Mutating a minibinder against dimethylarginine dimethylaminohydrolase 1

Our target is dimethylarginine dimethylaminohydrolase 1: MATLGHPAAFGRATHAVVRALPESLCQHALRRTKGDEVDFARAERQHQLYVGVLGSKLGLQVVMLPADESLPDCVFVEDVAVVCEETALITRPGAPSRRKEVGMIKEALEKLQLSIVEMKDENATLDGGDVLFTGREFFVGLSKRTNQRGAEILADTFKDYAVSTVPVGDVLHLKSFCSMAGPNLIAIGSSESAQKALKVNTKLGTFEMQEAMPATWFF

We start from this 66-residue minibinder: MKRQFILARPTFYGTDLEEKILEIELNILIIQQSSSEKDFLEAADEFERLRKEVFGKDFKIAKFYQ

Here is the predicted structure of the unmutated complex.
Amino acid sequence: MATLGHPAAFGRATHAVVRALPESLCQHALRRTKGDEVDFARAERQHQLYVGVLGSKLGLQVVMLPADESLPDCVFVEDVAVVCEETALITRPGAPSRRKEVGMIKEALEKLQLSIVEMKDENATLDGGDVLFTGREFFVGLSKRTNQRGAEILADTFKDYAVSTVPVGDVLHLKSFCSMAGPNLIAIGSSESAQKALKVNTKLGTFEMQEAMPATWFF
Amino acid sequence: MKRQFILARPTFYGTDLEEKILEIELNILIIQQSSSEKDFLEAADEFERLRKEVFGKDFKIAKFYQ
């Protein structure tokens, strides 16, 4: 029963790369919600819970990188690299203020002996939050942070995988409304606005998806 | 052995809503990555509770490969 309902075989992680939370996050980070106050003590507690699940609960080898107070968003490591098949693509983040984050991530991934490809094209932008890898193919959100040239460079980096682009509209990233939920399973926001965004602009939200499985198998 | 990497992508920290969203994301990670049946079942139960609290019926799972 456990093996039948347990996603142990789906792309199980062995390593996690995290970065410490800078105090500047609370005062200078790029925020999506106007008016919300960010409490550093609360944010630090939340970050410690996140890291604890990765290391202590899941037993992953955690690589912790130091905070940089000049880079308020540096804790969001996903945005600055995409790793697949022992190759790391170091992105060129859409926000110019985040582009200095890539140096430390590149160094860390080099020390882990991953093959490094850097996105250096001045016309390319890509945030890793726009990149969904299903285990078989990539979907790349075209957003304010990720453009067509960034998607093309990702495709050239990971030539063994199909890459499809998905217009994302006004939301920040593709993974703001969808995420992998297990082998061949995707969690999708079901609100009318989320479905309209997927349906109008994406192969991901259209007729090619399977019917949802029973709720007892999904999140 | 094949290495696979999670590059940290926590939700923005520091608010009540973001704390609940973080809890949902952490339970998804445990469901996806845990080798313990106990941890899996606990995370599935907690995910279902949090999902209903935060999103109600605004959440759908779809299978997209055979």

Let's walk around the site. The binder's strand pairs with the target backbone at H15 and V17, setting hydrophobic side chains against target V83. Its first helix follows the target helix from R42 to K57, its second also reaches target K57, and its third lies by target L185. Every structure and outcome here comes from prediction, and none has been measured. We compare each variant with the template, meaning the best design so far.

1. Y13F ranks about level with the template. In the loop after the binder's strand, tyrosine rests against target L21, A43, Q46 and H47 and hydrogen-bonds to H47. Phenylalanine lacks the hydroxyl and only grazes target R32, V38 and Q46, so the tyrosine's contacts seem dispensable. We keep the starting design.

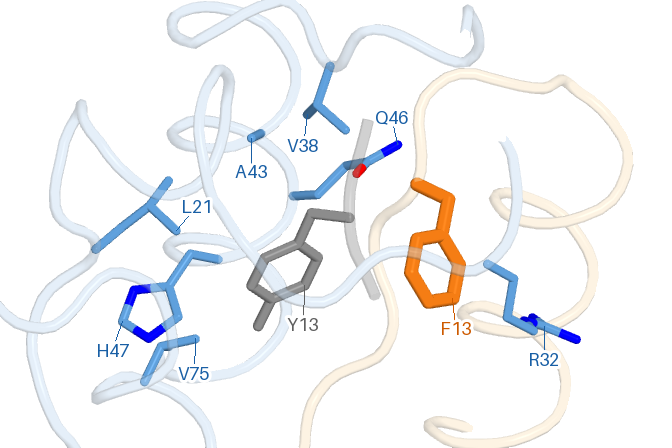
Y13F near target L21, A43, Q46 and H47, with the old side chain gray, the new one orange and target residues blue. Here and below, any dashes link polar atoms that lie close in one sampled model; the description keeps to bonds found in a majority of the models.

2. Next comes I6T/I30A, which ranks lower. On the strand, threonine preserves the backbone pairing with target H15 and V17 but loses isoleucine's packing against target A13 and A16. In the first helix, alanine gives up target V53 and K57 and just brushes L58. The binder shifts. Reduced hydrophobic contact is a likely cause, though we cannot separate the mutations, and neither is kept.

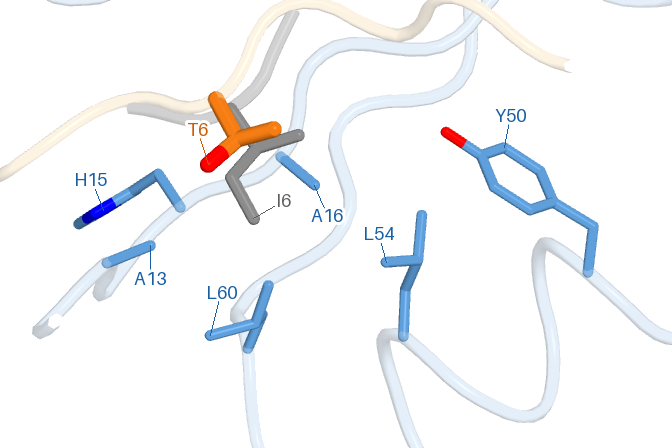
I6T beside target A13, H15, A16 and L54.

3. L7Y/K57Q is predicted to destabilize the complex greatly. In the template, the strand's L7 nestles among target V17, V77, E78, A81 and V83, while binder K57, in a loop, hydrogen-bonds through its backbone to target S190. The variant cannot be placed reliably, so we have no new contacts to read. Tyrosine may be too large and polar for leucine's niche, but the pair does not prove it. The template stands.

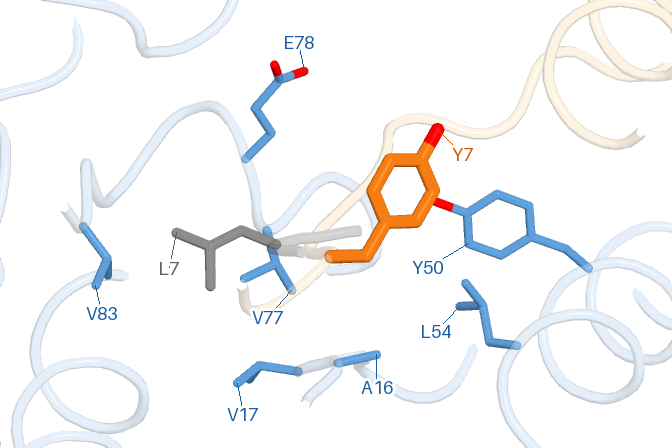
L7Y laid onto the template's pose, among target V17, V77, E78 and V83.

4. With F64E, the ranking hardly moves. This third-helix phenylalanine contacts target T134, M180, N184, L185 and I186, whereas glutamate only skims N184 and L185. The binder repositions, and its I21 and I24 meet target W217, which may compensate. We stay with phenylalanine.

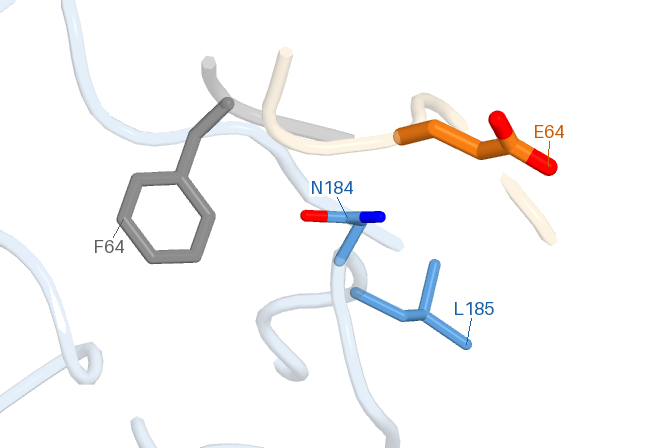
F64E by target N184 and L185, with the old binder laid onto the new pose.

5. Next door, K63F is expected neither to help nor to hurt. Lysine lies against target L185 and Q210, and phenylalanine against target Q210, E211 and A212. That looks like an even trade of surfaces, and the template is unchanged.

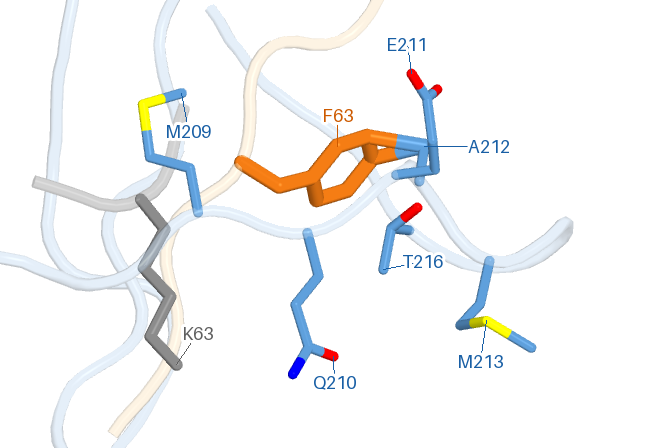
K63F near target Q210, E211 and A212, with the old binder superimposed on the new pose.

6. L17R ranks higher. Neither side chain makes lasting contact with the target from this first-helix position, although elsewhere binder F40 picks up target F218. Arginine may suit a solvent-facing spot better than leucine, but the local contacts do not explain the gain. This variant becomes our template.

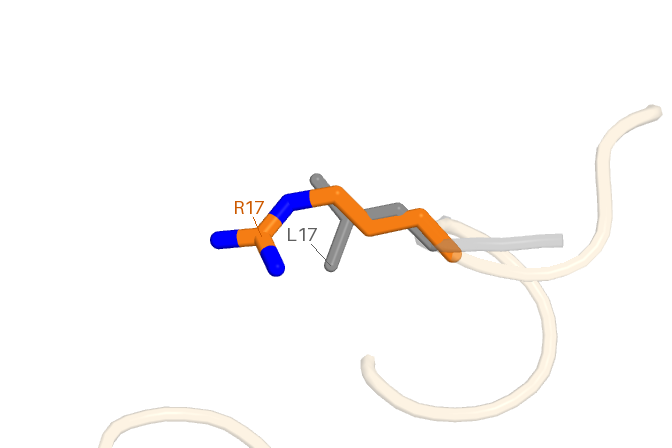
L17R, with no target residue near enough to draw.

7. Now A8G/Q32M, which is predicted to stabilize the complex. Just past the strand, glycine retains the backbone hydrogen bonds to target V17, V77 and E78 while shedding alanine's contact with target V18 and Y50. In the first helix, glutamine touches target F10 and hydrogen-bonds to the backbone of target M180, whereas methionine leans on target M180 and G182. Backbone freedom, nonpolar packing or both could be responsible. We carry both mutations forward.

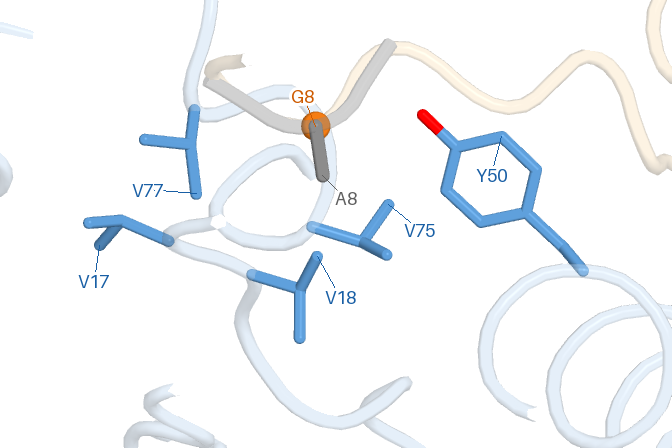
A8G alongside target V17, V18, Y50 and V77.

8. F5Y/L41P ranks far worse. The strand's new tyrosine keeps phenylalanine's contacts with target H15, V83, L112 and L114 and adds a hydrogen bond to the L112 backbone. Proline reaches target F219, where leucine has no stable partner, and binder R3 loses its salt bridge to target E86. We might suspect that proline disturbs the second helix, but its effect is not isolated. Both mutations are dropped.

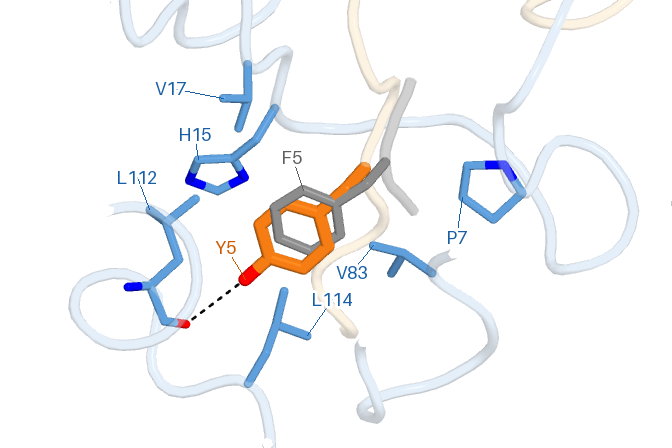
F5Y among target H15, V83, L112 and L114.

9. With R51Y, the design ranks far higher. In the second helix, arginine scarcely reaches target A212, but tyrosine settles against target P214 and W217. Proline and tryptophan offer good surfaces for an aromatic ring, which plausibly explains the gain. The binder also shifts, bringing its P10 against target H47 and V75. R51Y joins the template.

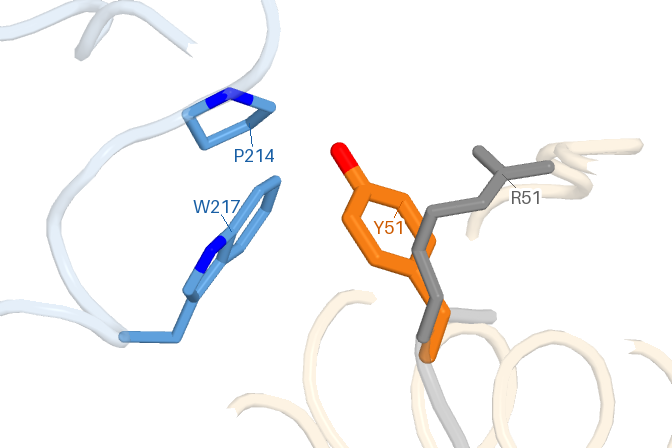
R51Y with target P214 and W217, the old binder laid onto the new pose.

10. L26A is expected to hurt a great deal. From the first helix, leucine spans target L49, Y50 and V53, while alanine reaches only V53. Binder P10 and F12 lose contacts too, although binder Y13 gains some. A methyl group is probably too small to fill the space between the helices, so we retain leucine.

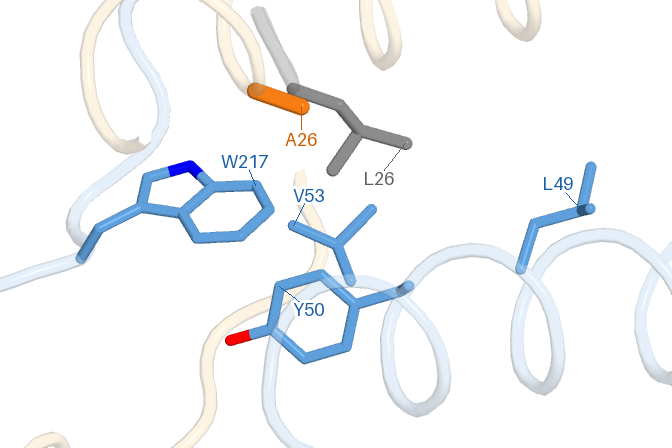
L26A opposite target L49, Y50 and V53.

11. The pair Y13R/S36W ranks much lower. Both positions are in loops. Arginine keeps tyrosine's backbone hydrogen bond to target Q46, and neither serine nor tryptophan holds a steady contact, so the local picture explains little. The binder does move, separating its I28 from target W217 and its D39 from target K57. We cannot assign the loss to either mutation, and we keep neither.

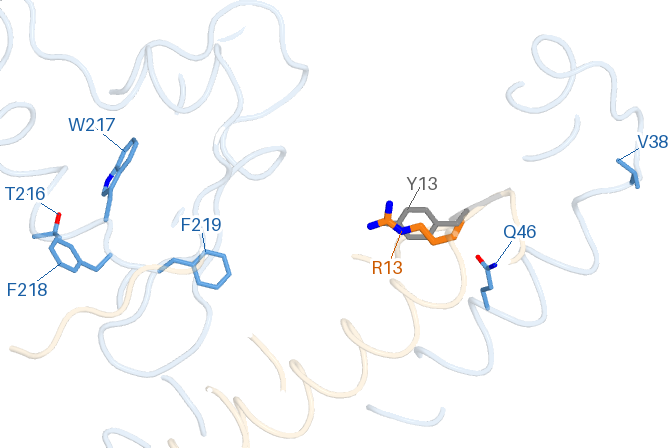
Y13R with target V38, Q46 and W217.

12. D39N is predicted to destabilize the complex severely. Aspartate in the second helix forms a salt bridge with target K57. Asparagine is similar in size but neutral, and finds no lasting partner. The pose changes, and binder M32 leaves target M180. The charge appears to help hold the binder in place, and aspartate stays.

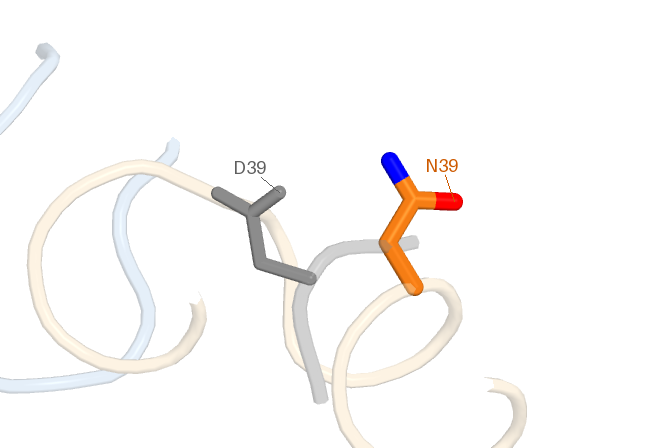
D39N, with the old binder laid onto the new pose and no target residue close enough to show.

13. Back on the strand, F5L ranks far lower. Phenylalanine contacts target H15, V83 and L114, and leucine misses V83. As the binder shifts, its Q4 also loses backbone pairing with target H15. The ring probably fills this space in a way the smaller leucine cannot. We leave the template alone.

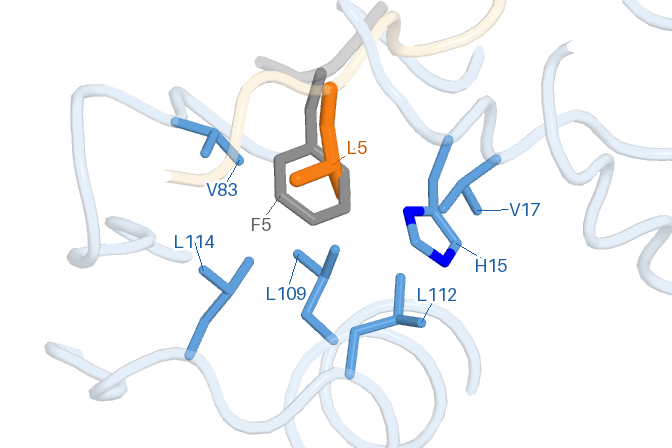
F5L near target H15, V83 and L114.

14. E37R is expected to hurt. This second-helix glutamate makes only glancing contact with target L4, and arginine has no consistent contact. Farther away, binder I6 loses target L54, and binder F12 loses target H47 and V75. The charge reversal may act indirectly, since its own contacts offer no clear reason. It is not kept.

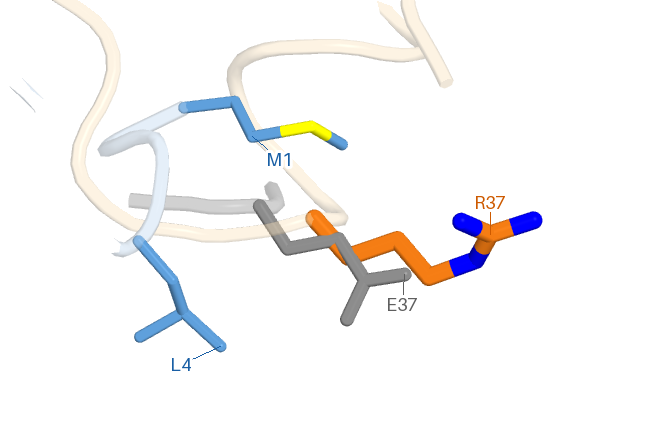
E37R beside target M1 and L4.

15. E19Y/S36L ranks much worse. In the first helix, glutamate forms salt bridges with target R42 and R45 and a hydrogen bond with target Q46. Tyrosine lies against target Q46 and L49 without those bonds, and the binder shifts. Loop position 36 has no steady partner before or after. Lost charge pairing is a reasonable explanation, but S36L may contribute, and we set both aside.

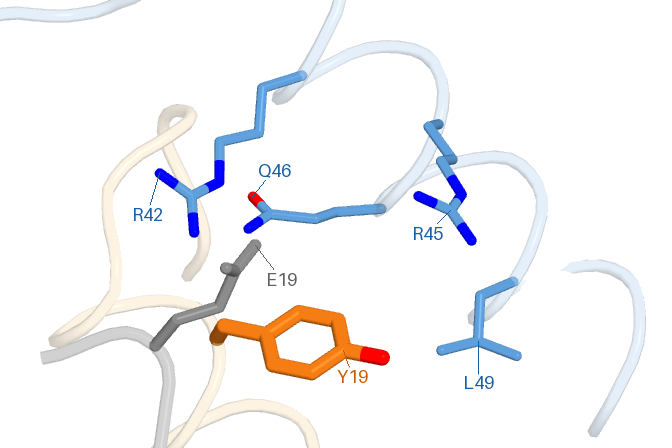
E19Y facing target R42, R45, Q46 and L49.

Our best design is L17R/A8G/Q32M/R51Y, which ranks far higher than the start: MKRQFILGRPTFYGTDREEKILEIELNILIIMQSSSEKDFLEAADEFERLYKEVFGKDFKIAKFYQ

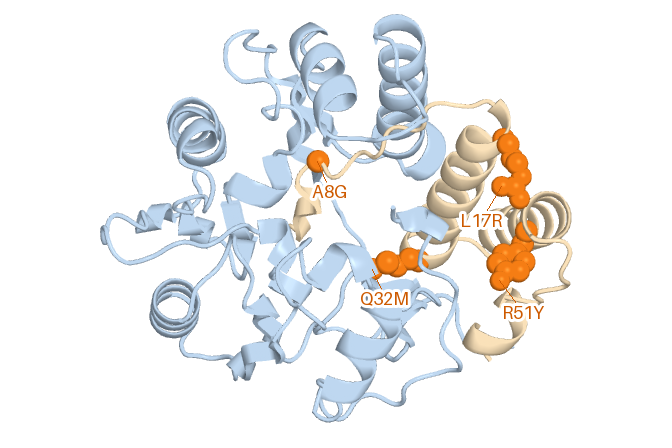
The final complex, with the target pale blue, the binder pale orange and side chains that differ from the start as orange spheres.

So what does this target want? The predictions favor a strand paired with target H15 and V17 and carrying substantial hydrophobic side chains at binder positions 5, 6 and 7, with the clearest case for phenylalanine at 5. They favor leucine at binder 26 against target L49, Y50 and V53, and tyrosine at binder 51 against target P214 and W217. In the confidently modelled final complex, binder P10 and F12 also cover target H47, V75 and F76, though neither is varied here.

Around those patches, the predictions favor acids facing the target's basic residues: binder D39 for target K57 and, less certainly, binder E19 for target R42 and R45. They also prefer binder R17 and E37, for unclear reasons, and G8 with M32 as a pair. Binder positions 63 and 64 look tolerant, at least in the starting design.

What they disfavor is shrinking the hydrophobic anchors or removing those acidic charges. Tyrosine at binder 7, proline in the second helix and bulky residues at binder 36 also deserve caution, though we see each only alongside another mutation.